Engineer: The binder covers a patch of strands and adjoining loops on a cupin domain protein from Corynebacterium, where hydrophobic side chains lie among histidines and arginines.

The target is: MSTPMNILQVLKDAPPAQPARPRPAVKRLLQGDGANLIVFTFSPGQSLPDHQAAHPIVVQCLSGSLDFGCDGEKVRLEPGTLIHLPDHVVHRVDCPADSEGEAVLLLSMLTGERHP

The starting nanobody, numbered sequentially along the chain, is: QVQLVESGGGVVQTGDSLMLSCTVSGHTSSIDGMGWFRQTPRKQREFVAAIISKDGSTIYGNSVKGRFTVSRDNAKNMVYLRMNSLKPEDTAVYFCAVEKLTDEFVSLADFYDYWGQGTQVTVSS

Predicted complex (target, then binder):
């Protein structure tokens, strides 16, 4: 029998870094009821340039550190810091080129729908 | 494995309307978002509009907001772009694309897995 719990080992299941590319490695961990959960592995110098989502999001850095940009402001994302954005708000994420190592970002997209 | 075919392009006058269609075929079960991009020879590919397959949510590029409307027909696996109040700067090759990852990235071309061949739209002054 399966349970209703979806148990995710985010750092263990994070995708291998792809340092030769301008964008982080990305993996969808869950397309669940009311949320999509996506993990990114950033190498130094990689970015998610200005973009927006149709749904509210929560972002958190689980390992390393990243720069989160929104509305002309920049916030250092480290483990323990969580950012919420409403839908349709333009933002970006950067791993500085001088970072000491990889960073892992968890994105939770708040869809508010049930999957049948 | 997924094929995209755009249609509806052509030559129109400033102020005209035009509707582009995109037919999506093949292995479509994992597609999350459908988007329109456009390209001129001297510029990077520009995000135009996108629609999320599951709930119909839409996102528009700033240059087209209020003038363009994206819509879909999930039963036919089609997405449409209605372009109103066309301007000469809307002249471009328009591409339909689909992404299989997340609706968060529908405005970023790098995250689209499948692209059509493009259809030319030319707006005369």
């Amino acid at each position: 029998m399966s349970t209703p719990m979806n148990i995710l080992q985010v750092l263990k299941d994070a995708p291998p870094a792809q340092p030769a590319r301008p964008r982080p490695a990305v993996k969808r961990l869950l397309q669940g009821d009311g949320a999509n959960l996506i993990v990114f592995t950033f190498s130094p110098g990689q970015s998610l340039p200005d973009h927006q989502a149709a749904h509210p999001i929560v972002v958190q850095c689980l390992s390393g550190s990243l720069d989160f940009g929104c509305d002309g402001e920049k916030v250092r994302l480290e483990p323990g810091t969580l950012i919420h954005l409403p839908d349709h708000v333009v933002h970006r994420v950067d791993c500085p080129a001088d970072s000491e190592g990889e960073a892992v970002l968890l994105l939770s997209m708040l869809t508010g729908e049930r999957h049948p | 494995q997924v094929q995209l075919v755009e249609s509806g392009g052509g030559v129109v006058q400033t102020g005209d309307s035009l509707m582009l269609s995109c037919t999506v075929s093949g292995h479509t079960s994992s597609i999350d978002g459908m988007g329109w991009f456009r390209q001129t020879p001297r510029k990077q590919r520009e995000f135009v509009a996108a629609i999320i397959s599951k709930d119909g949510s839409t996102i528009y590029g700033n240059s087209v907001k209020g003038r363009f409307t994206v819509s879909r027909d999930n039963a036919k696996n089609m997405v449409y772009l209605r372009m109103n109040s066309l301007k000469p700067e809307d002249t471009a090759v328009y591409f339909c694309a689909v992404e299989k990852l997340t609706d968060e990235f529908v405005s970023l071309a790098d995250f689209y897995d499948y692209w059509g061949q493009g259809t030319q739209v030319t707006v005369s002054s």

Analyst: The structures are models, and the binding effects are predicted from them rather than measured.

Engineer: What's the likely effect of F105W, in CDR3?

Analyst: Likely no real change. F105 rests against target F40, L48 and H51. The larger indole keeps F40 and exchanges the other two for V26 and I38, apparently an even trade. Phenylalanine stays.

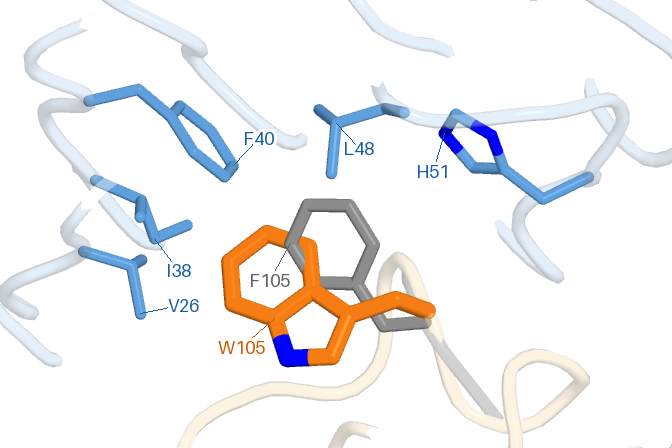
F105W, with the old side chain gray, the new one orange, and target V26, I38, F40, L48 and H51 blue. The close-ups each come from a single predicted structure, whose polar contacts are dashed; the text goes by what most predictions agree on, which may be fewer bonds.

Engineer: Is T58G, in CDR2, an upgrade or a downgrade?

Analyst: A predicted downgrade. T58 makes a backbone hydrogen bond with target H88, and the mutant cannot be placed reliably. Glycine may loosen the backbone that presents this bond.

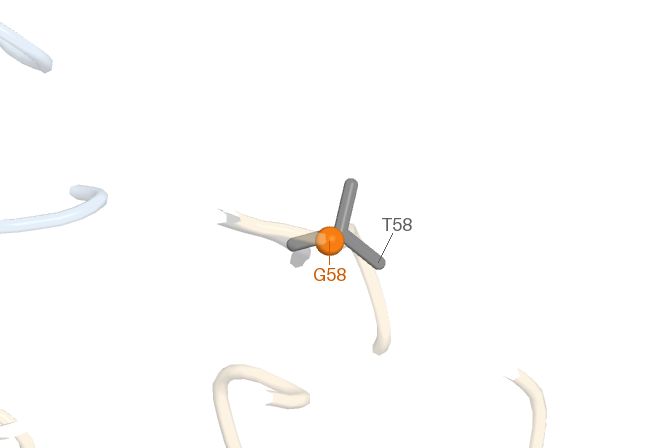
T58G, overlaid on the earlier design's pose.

Engineer: Is D55A/S107G a better binder than the working design?

Analyst: No, it's predicted to be poorer. D55 in CDR2 hydrogen-bonds to target H55, though near the like charge of E113, while S107 in CDR3 grazes target H51 and Q52. The mutant's placement is uncertain, and neither substitution can be blamed alone.

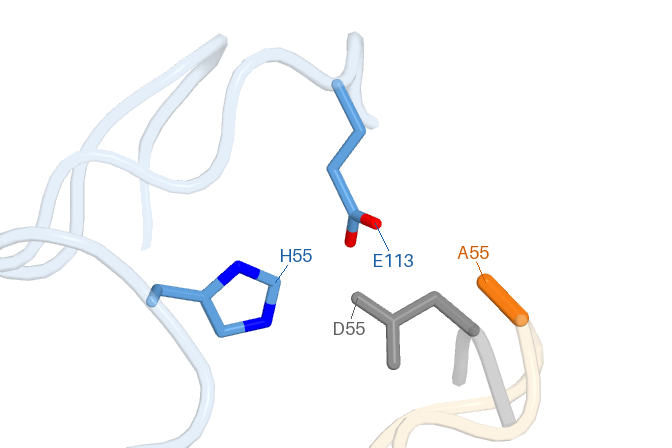
D55A, overlaid on the earlier pose beside target H55 and E113.

Engineer: What would you expect from D32G, in CDR1?

Analyst: Expect roughly unchanged binding. The salt bridge to target R28 disappears, while binder I52 gains packing against target A54, perhaps compensating. The substitution isn't kept.

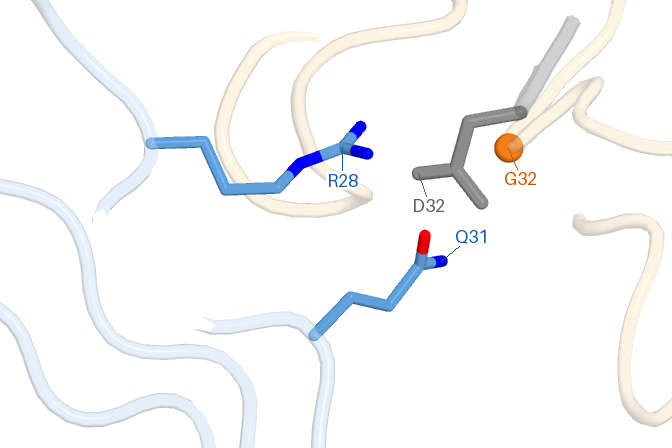
D32G beside target R28 and Q31.

Engineer: Does S107H count as a gain in binding?

Analyst: No, it's a predicted loss. Serine only brushes target H51 and Q52, and with histidine no dependable binding pose emerges. There may be too little room for a ring beside that loop.

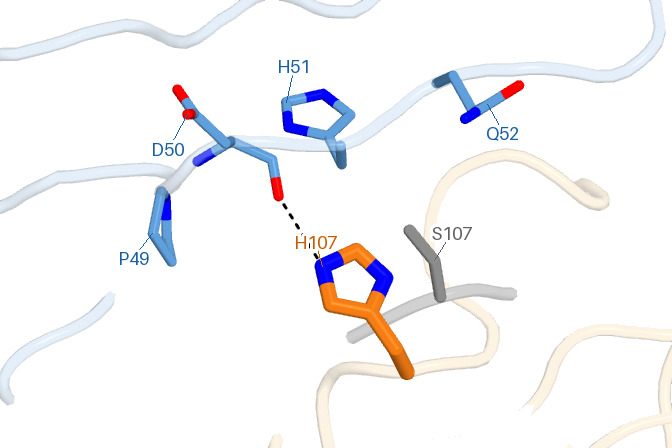
S107H with target P49, D50, H51 and Q52.

Engineer: Tell me whether K54H, in CDR2, leaves binding better or worse.

Analyst: Neither; modelled binding is about equal. Lysine hardly reaches target Q31 and E113. Histidine hydrogen-bonds to Q31, and binder S57 gains a bond to target H55. Such bonds may only replace ones to water, and K54 stays.

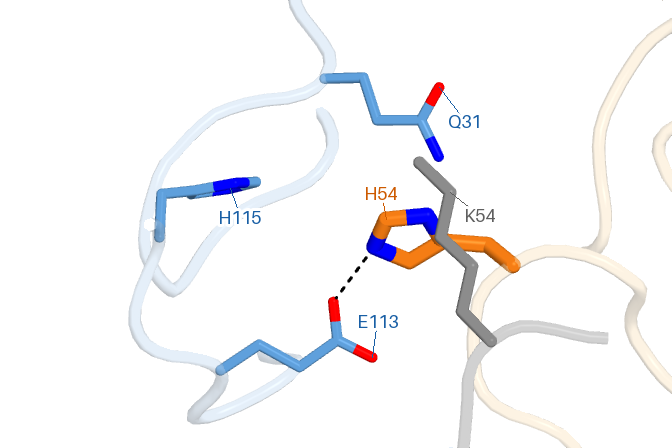
K54H near target Q31, E113 and H115.

Engineer: What is L101I, in CDR3, likely to do?

Analyst: Likely very little. Both isomers contact target V26 and make a backbone hydrogen bond with R28, so the branch point seems unimportant. The working design is still the starting sequence.

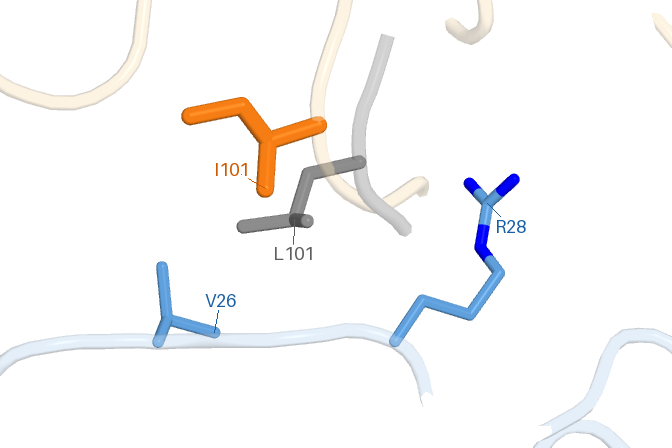
L101I beside target V26 and R28.

Engineer: Would F105L be a step up or down?

Analyst: A large predicted step up, and it becomes the working design. Leucine retains target F40 and L48 but leaves H51, and binder E104 loses contact with target M109. A smaller, flexible hydrophobe may settle here more easily than either aromatic, though the contacts alone don't explain the gain.

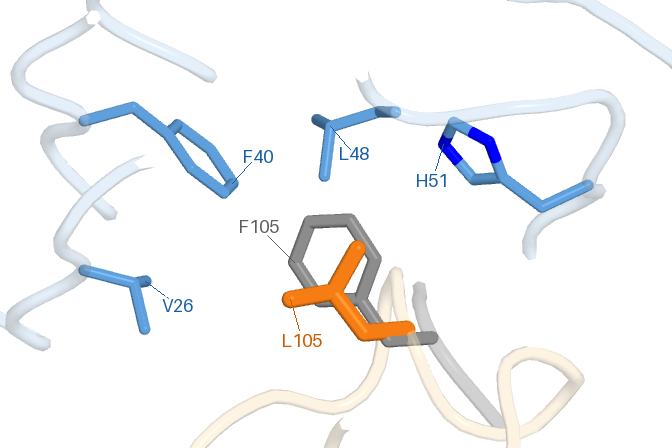
F105L among target V26, F40, L48 and H51.

Engineer: Next door, does E104Y make a better binder?

Analyst: Yes, it's predicted to bind better, and it joins F105L in the working design. Glutamate hydrogen-bonds to target H51 and H91 and lies against H51 and L107. Tyrosine preserves all that and adds packing with I38, F40, A53, I57 and H91. A neutral ring with a polar tip seems to suit this largely hydrophobic pocket better than a carboxylate.

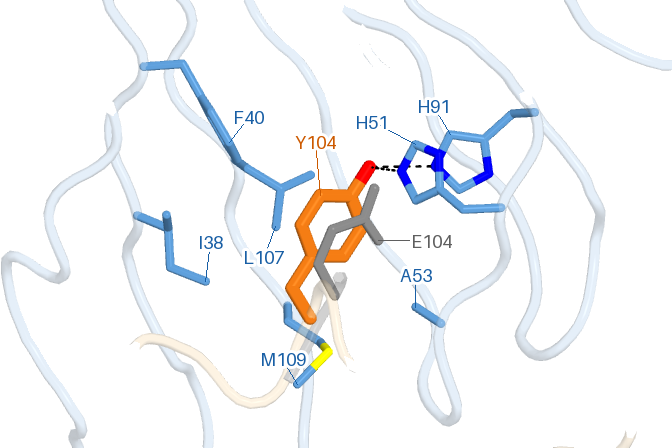
E104Y with target I38, F40, H51, A53, H91, L107 and M109.

Engineer: What should I expect if Y104L is applied?

Analyst: Expect much weaker binding. Leucine touches target F40, L107 and M109 but gives up both histidine bonds and much of the ring's packing. Binder S57 also loses a bond to target H55. Hydrophobicity alone appears insufficient.

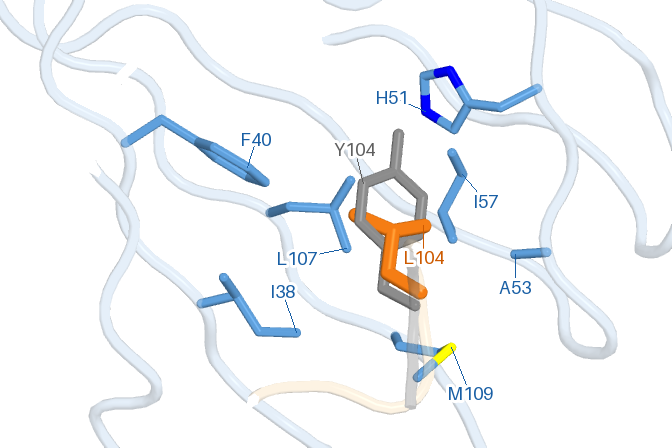
Y104L amid target F40, H51, L107 and M109.

Engineer: Should Y104F be considered a gain-of-binding mutant?

Analyst: No, it loses binding in the prediction. Phenylalanine keeps the ring's packing except with target I38, but has no hydroxyl for H51 and H91. That suggests those hydrogen bonds contribute in their own right.

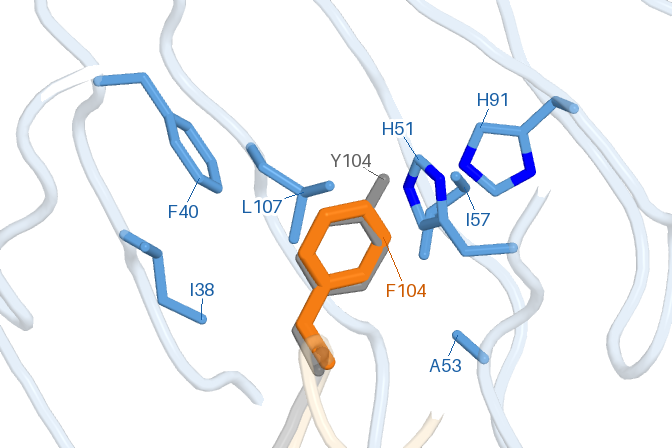
Y104F with target I38, F40, H51 and H91.

Engineer: Does D32E/Y104L bind better or worse than the working design?

Analyst: Worse, as modelled. E32 keeps the salt bridge to target R28 and adds packing against it. L104 contacts target I38, F40 and L107 without bonding to the histidines. The loss is milder than for Y104L alone, so the longer acid may offset some of it.

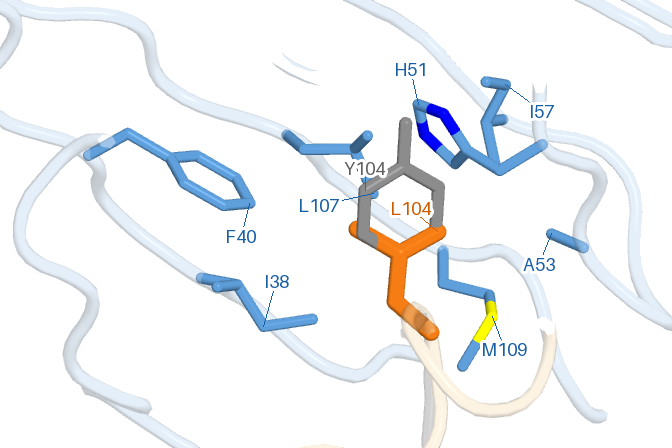
Y104L in the double mutant, with target I38, F40, H51 and L107.

Engineer: What's the likely effect of T102S/Y104K?

Analyst: Likely a large loss in predicted binding. Without threonine's methyl, position 102 in CDR3 scarcely meets target I38. Lysine still bonds to target H51 and H91, but loses I38, F40 and I57. Burying its charge may be costly, although the two substitutions' effects can't be separated. T102 and Y104 stay.

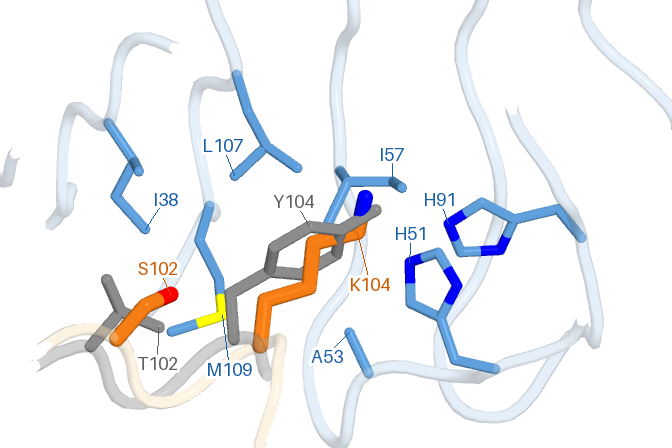
T102S/Y104K near target I38, H51, I57 and H91.

Engineer: Is D32Y/E99L a downgrade or an upgrade?

Analyst: A predicted upgrade, and both are carried forward. Y32 replaces the salt bridge to target R28 with a hydrogen bond and lies against R28 and Q31. Binder D103 gains a bond to Q31, while binder S57 loses one to target H55. Position 99 in CDR3 has no stable target contact either way, but could influence the loop's shape, so the credit belongs to the pair.

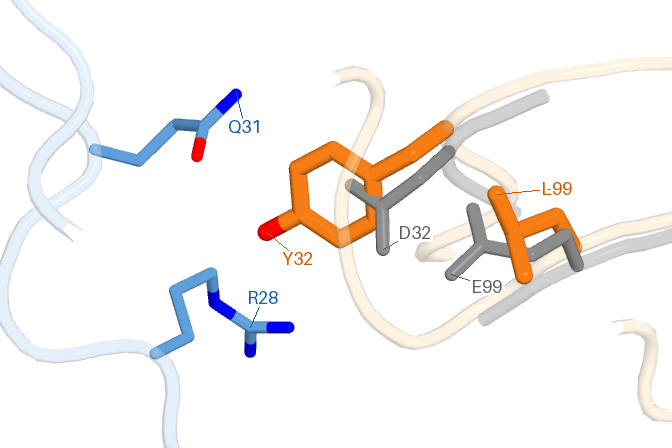
D32Y/E99L with target R28 and Q31.

Engineer: Is Y32N/D103L a better binder than that?

Analyst: No, it's predicted to be far poorer. The short asparagine only skims target R28 and Q31. In CDR3, L103 still meets target M109 but cannot make aspartate's hydrogen bonds to Q31 and N36. Both substitutions strip contacts from the same polar patch, and either could drive the loss.

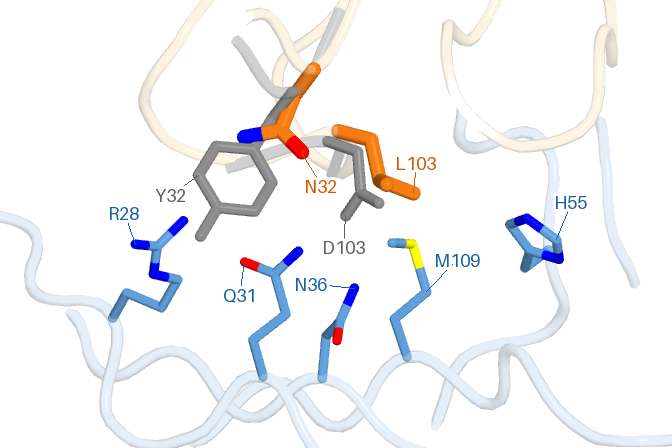
Y32N/D103L beside target R28, Q31, N36 and M109.

Engineer: What would you expect with S57R/F111D?

Analyst: Expect much weaker binding. In CDR2, S57 only grazes target A54 and H55, whereas arginine packs against both, bonds to the A54 backbone and forms a salt bridge with D87. In CDR3, D111 trades phenylalanine's packing against target R23, V26 and L48 for a salt bridge to R23. Binder D103 also loses its bond to target Q31. Uncovering the hydrophobic patch plausibly outweighs the new charge pairs, but neither substitution is seen alone.

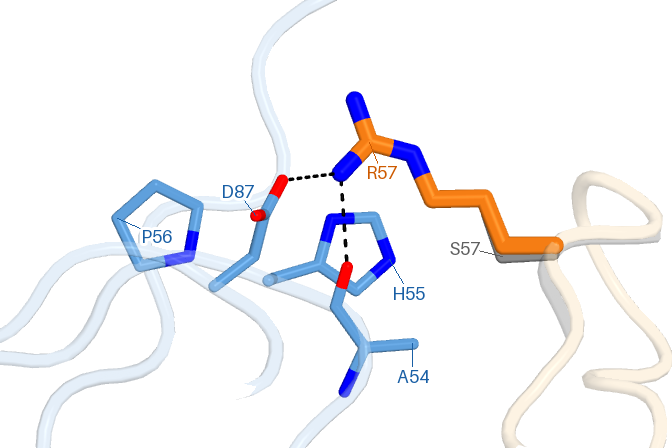
S57R with target A54, H55, P56 and D87.

Engineer: Which design comes out best overall?

Analyst: The one carrying D32Y/E99L/E104Y/F105L. It is predicted to bind far better than the start, with a confidently modelled interface.

Its sequence is: QVQLVESGGGVVQTGDSLMLSCTVSGHTSSIYGMGWFRQTPRKQREFVAAIISKDGSTIYGNSVKGRFTVSRDNAKNMVYLRMNSLKPEDTAVYFCAVLKLTDYLVSLADFYDYWGQGTQVTVSS

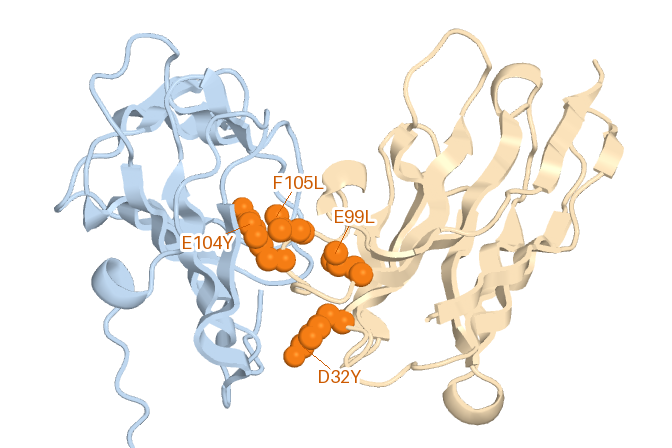
The final complex, with the target pale blue, the binder pale orange, and side chains that differ from the start as orange spheres.

Engineer: So what does this target want from a binder?

Analyst: The predictions favor an interface carried mainly by CDR3. Binder position 104 prefers tyrosine, whose ring fills the pocket around target F40, I57 and L107 while its hydroxyl reaches H51 and H91. At 105, leucine fares better than phenylalanine or tryptophan, and 101 accepts leucine or isoleucine.

Around that core, binder L108 and F111 cover target L48, T102 meets target I38, D103 bonds to target Q31 and N36, and D110 pairs with target R23. Their individual contributions remain unresolved. In CDR1, tyrosine at 32 against target R28 is favored together with L99, while CDR2 holds target H55 and H88 through D55 and T58.

The predictions argue against glycine at 58, histidine at 107, and removing the ring or hydroxyl at 104. The double mutants also caution against a hydrophobe at 103 or a charge at 111. Extra hydrogen bonds or salt bridges around the edge don't reliably improve predicted binding.